Student: This site mixes greasy patches with charged and amide side chains. How does an antibody cover the first without leaving the rest short of polar partners?

Tutor: That is the problem posed by this mostly helical face of a helix-turn-helix protein from Bacillaceae. Every structure and binding outcome here is computed, not measured.

Student: The target sequence is: MRQKEKSNQFAIFLYNARLERGWSLREAGMRTGLEPSYINRLERGKRINPSVSTIQSLAVAFQVEMIDLAELVLQTLEKEKNNH

The starting Fv, numbered sequentially along each chain, is: VH: DVQLQESGPGLVKPSQSLSLTCSVTGYSITSYYRWSWIRQFPGNKLEWMGYINFEGSTIFNPSLKSRFSITRDTSKNQFFLKLNSVTTEDTATYYCTRDKSPSWADAFWGQGTSVTVSS VL: DIQLTQTTSSLSASLGDRVTISCRASQDFGNLFNWYQQKPDGTVKLLIYYTDLLASGVPSRFTASGSGRDYSLAISNLEQEDIATYFCQQRHGGLNTFGGGTKLEIK

Light R91, in CDR-L3, forms a salt bridge with target E20. If the design acquires light R91D, which way does binding move?

Tutor: Sharply upward, the prediction says. D91 hydrogen-bonds to target N16. Heavy K100 gains a salt bridge with target D68 and heavy P102 reaches target V64 and L69, while heavy W104 loses several contacts. The shorter side chain may let the loops settle differently, outweighing the lost bridge. This becomes the incumbent, the best design so far.

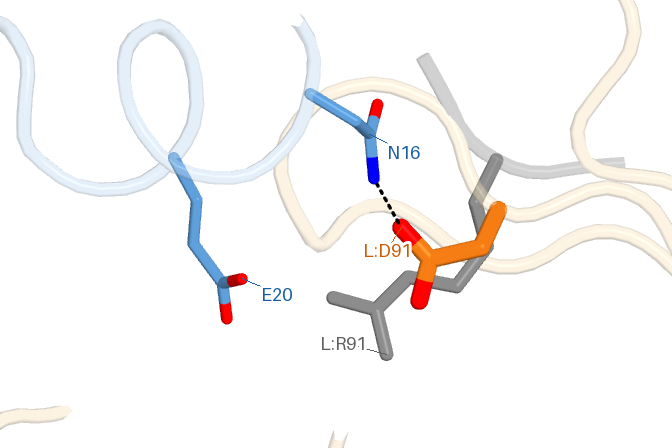
Light R91D near target N16 and E20, with the old side chain gray, the new one orange and target residues blue. In every panel, a dashed line is a polar contact in that particular model; the description keeps to bonds found in a majority of the models.

Student: The backbone of light G93 hydrogen-bonds to target N16. Does light G93N leave affinity intact?

Tutor: No, predicted affinity drops steeply, and no reliable binding arrangement emerges. Perhaps this loop needs glycine's small size or backbone freedom.

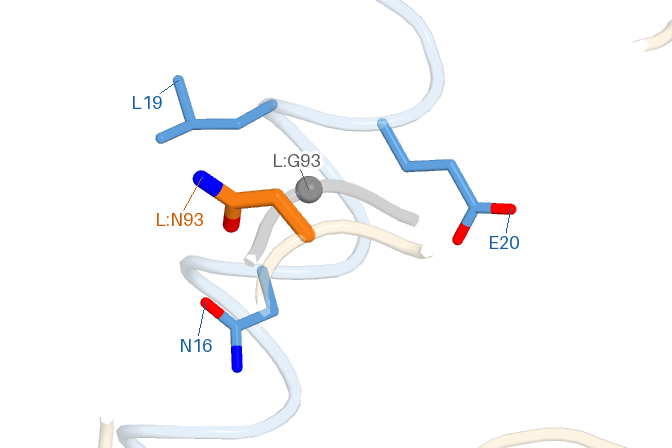
Light G93N with target N16, L19 and E20.

Student: Light N31 grazes target S7 and I12, and light D91 bonds to N16. What does light N31I/D91H do?

Tutor: Predicted affinity decreases. The binder shifts, I31 lies against target Q9, Q75 and K79, and H91 finds no steady partner. Light D52 also loses its hydrogen bond to Q9. Lost polar anchors may explain this, but either mutation could be responsible.

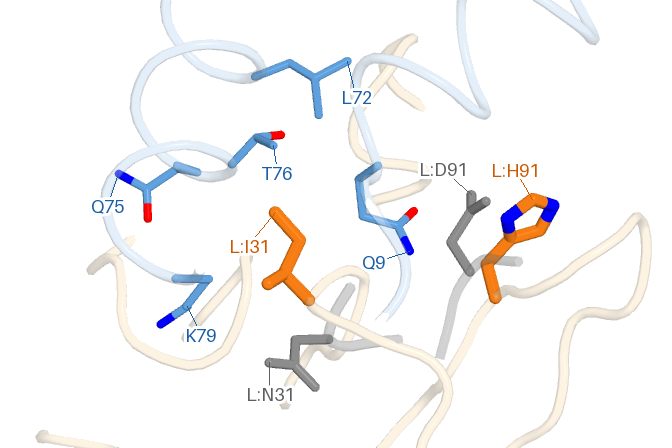
Light N31I/D91H with target Q9, Q75 and K79, the old binder laid onto the new pose.

Student: Heavy E55, in CDR-H2, hydrogen-bonds to target Q63. Does heavy E55D enhance binding?

Tutor: No, predicted binding is essentially unaltered. The shorter aspartate only brushes Q63, so that bond probably contributes little. The incumbent stays.

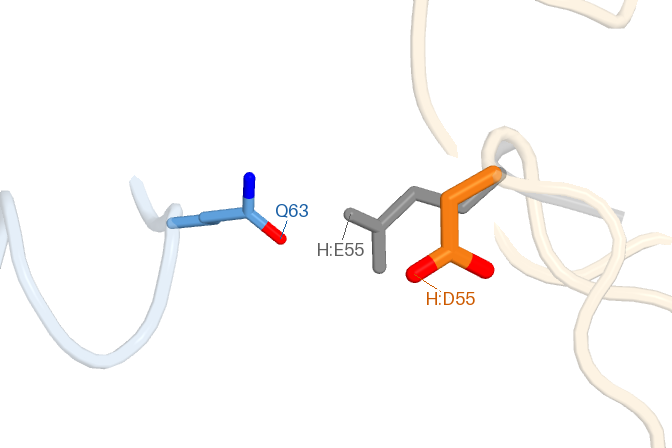
Heavy E55D beside target Q63.

Student: Heavy R34 forms a salt bridge with target E20, and light G93 holds N16. Is heavy R34I/G93S, the latter on the light chain, a worse binder?

Tutor: Yes, far worse in the prediction, with no trustworthy placement. Removing E20's charged partner could hurt, as could replacing the glycine, and this step cannot separate them.

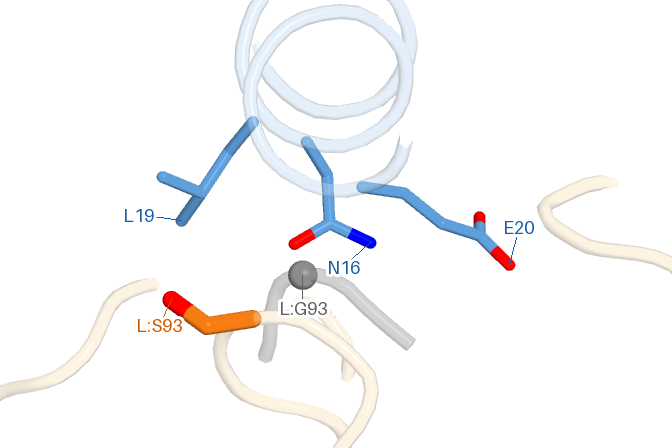
Light G93S with target N16, L19 and E20, the variant laid onto the earlier pose.

Student: If light G93M alone replaces that N16-bonding glycine, where does binding go?

Tutor: Far downward, most likely, and the modelled complex is again uncertain. A flexible, nonpolar side chain does no better than an amide, suggesting that polarity is not the issue.

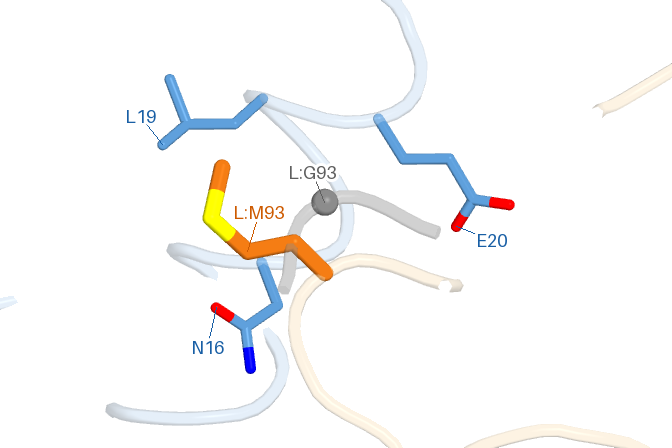
Light G93M with target N16, L19 and E20.

Student: Heavy P102, in CDR-H3, rests against target F13, V64, D68, L69 and L72. Light G30 has no steady contact. Does heavy P102V with light G30R preserve affinity?

Tutor: Predicted affinity actually increases. V102 covers the same largely hydrophobic patch, apart from L72. R30 lies along target Y15, bonds through its backbone to N16, and hydrogen-bonds to the backbone of E43. Those added contacts are a plausible cause, though neither mutation is tested alone. Both enter the incumbent.

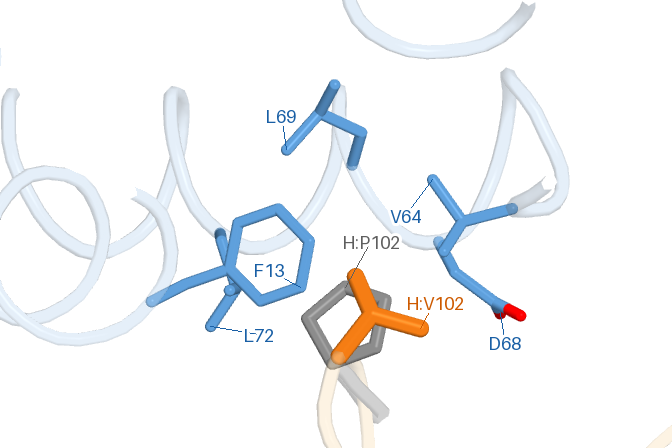
Heavy P102V with target F13, V64, D68, L69 and L72.

Student: With heavy V102 on that patch and light G93 at N16, what is the effect of heavy V102Y with light G93W?

Tutor: Predicted affinity falls greatly, and no dependable pose is found. Either ring could crowd the interface. Since replacing G93 can be this costly by itself, we learn little about tyrosine at 102.

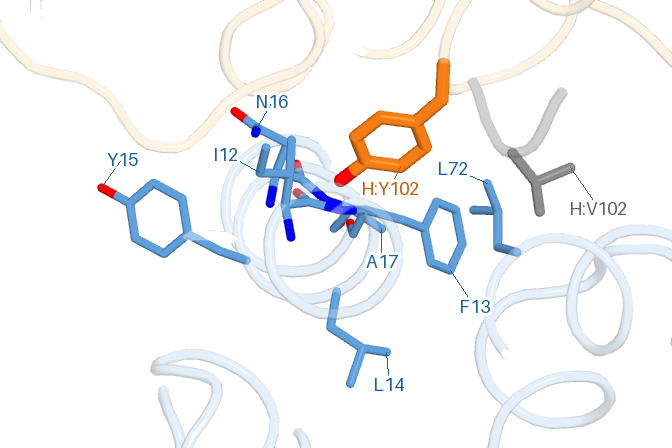
Heavy V102Y with target F13, N16 and L72, the variant laid onto the earlier pose.

Student: Heavy S101 only skims target F13 and E20. Does heavy S101I enhance binding?

Tutor: No, computed binding stays about level. Isoleucine meets target F13, N16 and A17, but heavy Y32 loses its bond to the backbone of target E65. Gain and loss may cancel, and serine stays.

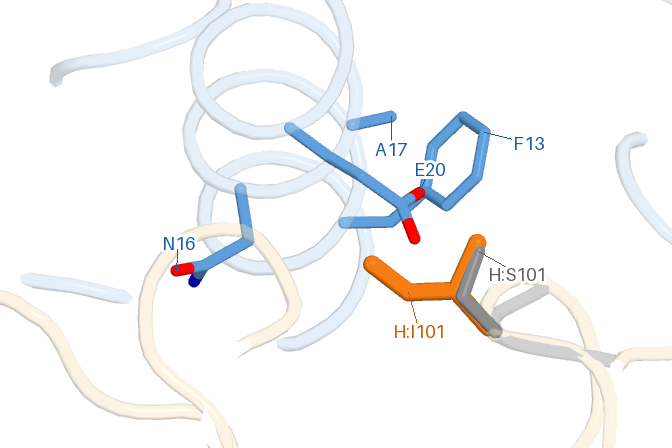
Heavy S101I with target F13, N16, A17 and E20.

Student: Light G94 lightly touches target E20. Is the binder worse after light G94K?

Tutor: Yes, it is predicted to bind far worse. Lysine lies against E20 without forming a salt bridge, and heavy V102 picks up target L72. The contacts don't explain the drop; this loop may need its second glycine too.

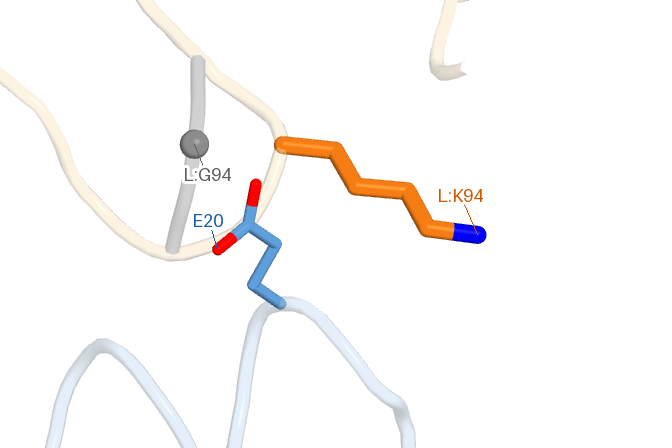
Light G94K beside target E20.

Student: Light D52, in CDR-L2, hydrogen-bonds to target Q9 and forms a salt bridge with K79. Which way does light D52E move binding?

Tutor: Probably nowhere; the prediction is flat. Glutamate keeps both interactions and leans on K79, so either acid seems to reach. D52 is retained.

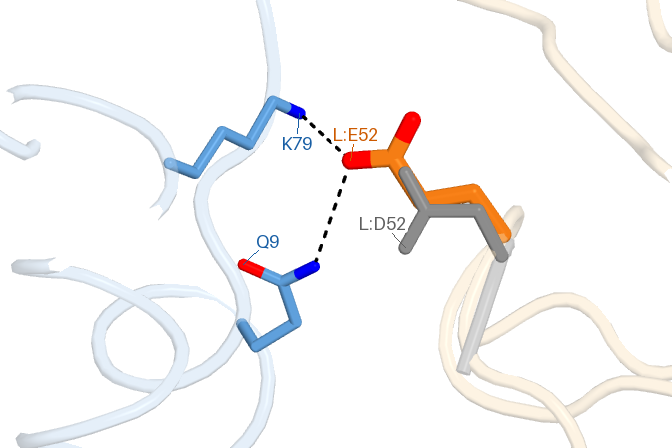
Light D52E with target Q9 and K79.

Student: Light L32, in CDR-L1, makes slight contact with target I12 and N16. Does light L32W leave affinity intact?

Tutor: No, predicted affinity drops. Tryptophan sits against I12 and light D28 gains a salt bridge with target K6. However, light Y50 loses target I12 and F13, and light D52 loses its Q9 bond. The big ring probably displaces its neighbors.

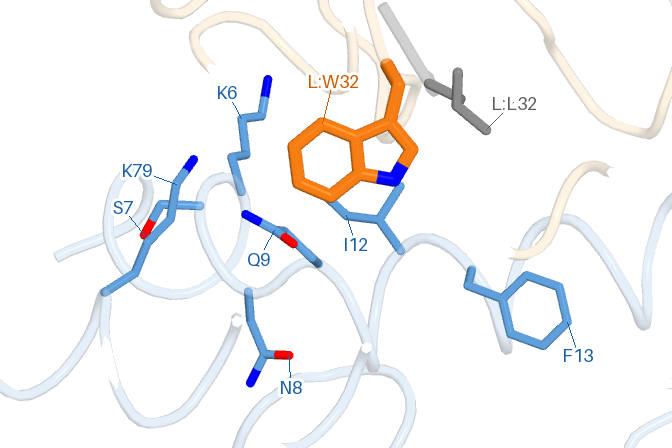
Light L32W with target K6, Q9, I12 and F13.

Student: Heavy Y51 touches target E20 and hydrogen-bonds to it. How does heavy Y51V affect affinity?

Tutor: There is no discernible predicted effect. Valine makes no lasting contact, while at target K79 light L53 gains contact and light D52 loses its bridge. The tyrosine looks dispensable, perhaps because heavy R34 already serves E20, but it stays.

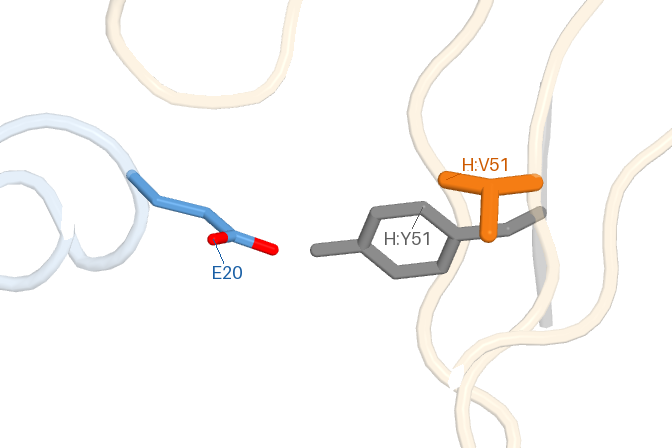
Heavy Y51V beside target E20.

Student: Back at light G93 and its backbone bond to N16, does light G93Y enhance binding?

Tutor: No, it greatly reduces predicted binding. Tyrosine keeps the bond and contacts target N16, L19 and E20, while light H92 loses L19. So preserving the bond is not enough; a side chain here may strain or crowd the loop.

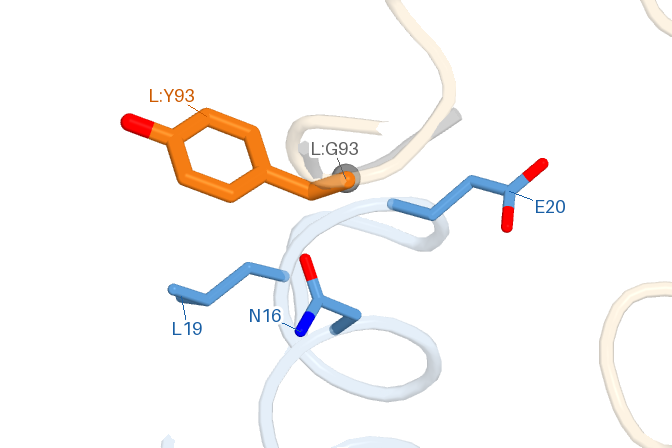
Light G93Y with target N16, L19 and E20.

Student: Heavy Y32 covers target V64 and E65 and bonds to the E65 backbone, while light G94 grazes E20. Is heavy Y32E with light G94R worse?

Tutor: Yes, far worse by prediction. E32 puts negative charge near target E65 and D68, which should repel it. R94 touches E20 and bonds to its backbone, but removes the same glycine as G94K. Both could contribute.

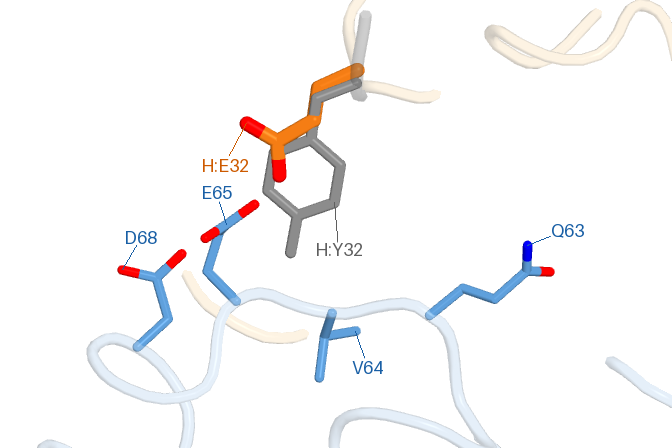
Heavy Y32E with target V64, E65 and D68.

Student: Light R30 engages target Y15, N16 and E43, and light Y50 lies against Q9, I12, F13 and L72. Where does light R30K/Y50M take binding?

Tutor: Downward, most likely. Lysine keeps arginine's contacts and light L32 gains N16, but methionine misses F13. Losing the broad aromatic ring is a plausible cause, though the lysine cannot be excluded.

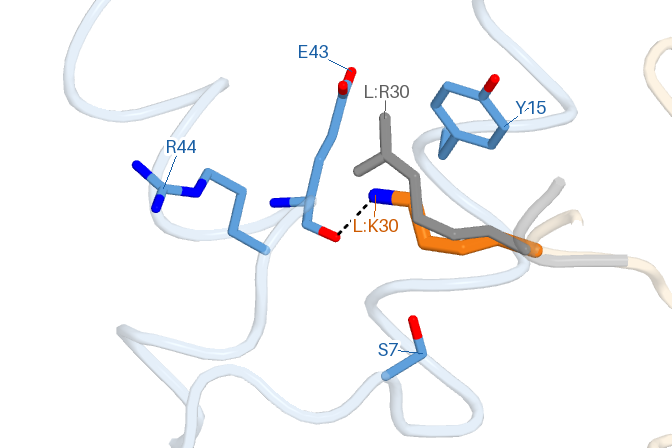
Light R30K with target Y15, E43 and R44.

Student: Light L32 has only a loose hold on target I12 and N16 in the incumbent. Does light L32I leave affinity intact?

Tutor: Predicted affinity actually rises. Isoleucine fits against both residues. Light D28 also contacts target R2 and forms a salt bridge with K6, and the light F29 backbone bonds to K6. Given the tryptophan result, shape seems to matter more than bulk. This is the new incumbent.

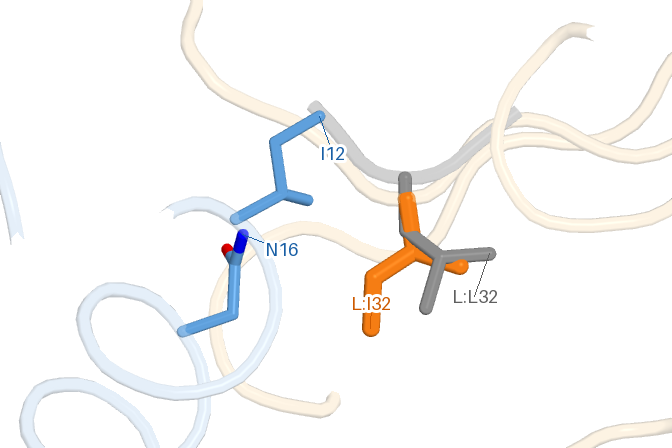
Light L32I with target I12 and N16.

Student: Heavy I59 just brushes target E20. What is the effect of heavy I59E?

Tutor: Nothing discernible in predicted affinity. Glutamate has no steady target contact, and light D28 loses its contact with target R2. Position 59 is probably too peripheral for the added charge to matter, and I59 stays.

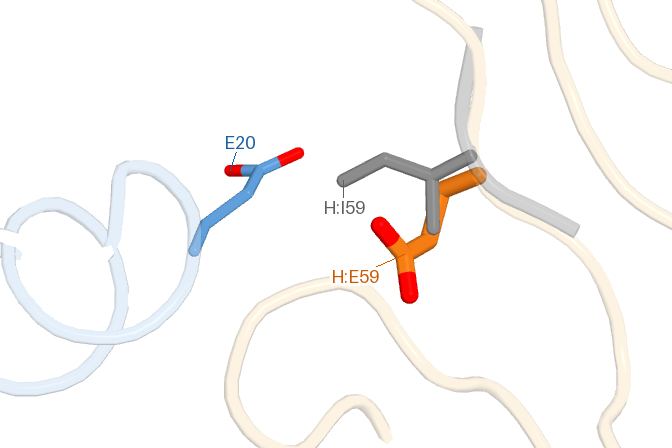
Heavy I59E near target E20.

Student: Which design comes out best overall?

Tutor: The one carrying heavy P102V and light G30R/L32I/R91D. It has a confidently modelled interface and is predicted to bind far better than the start. Its sequence is: VH: DVQLQESGPGLVKPSQSLSLTCSVTGYSITSYYRWSWIRQFPGNKLEWMGYINFEGSTIFNPSLKSRFSITRDTSKNQFFLKLNSVTTEDTATYYCTRDKSVSWADAFWGQGTSVTVSS VL: DIQLTQTTSSLSASLGDRVTISCRASQDFRNIFNWYQQKPDGTVKLLIYYTDLLASGVPSRFTASGSGRDYSLAISNLEQEDIATYFCQQDHGGLNTFGGGTKLEIK

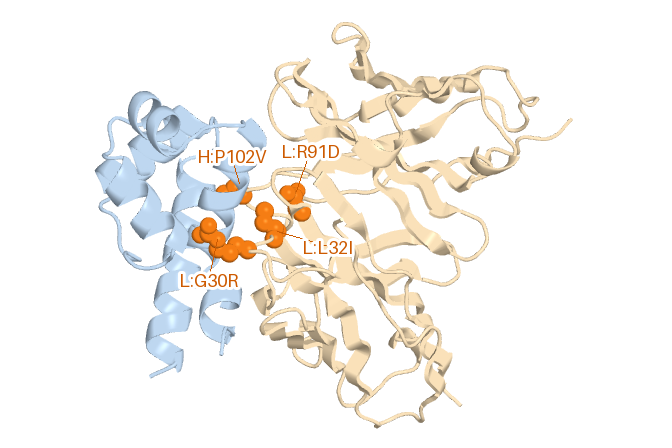
The final complex, with the target pale blue, the binder pale orange and side chains that differ from the start as orange spheres.

Student: So what does this target want from a binder?

Tutor: The predictions favor closely fitting nonpolar groups ringed by polar partners. That means a compact side chain at heavy 102 on the target's F13, V64 and L69 patch, isoleucine at light 32 against I12, and probably an aromatic at light 50. Target N16 is served by the backbones of light R30 and G93, and aspartate is preferred to arginine at light 91.

Around these, the best model pairs heavy R34 with target E20, heavy K100 with D68, light D28 with R2 and K6, and light D52 with K79, though most of those pairs are not tested alone. Heavy 51, 55, 59 and 101 tolerate the changes tried.

Above all, the predictions favor keeping glycine at light 93 and 94. They also argue against a bulky ring at light 32 and, less certainly, an acid at heavy 32 facing the target's E65 and D68.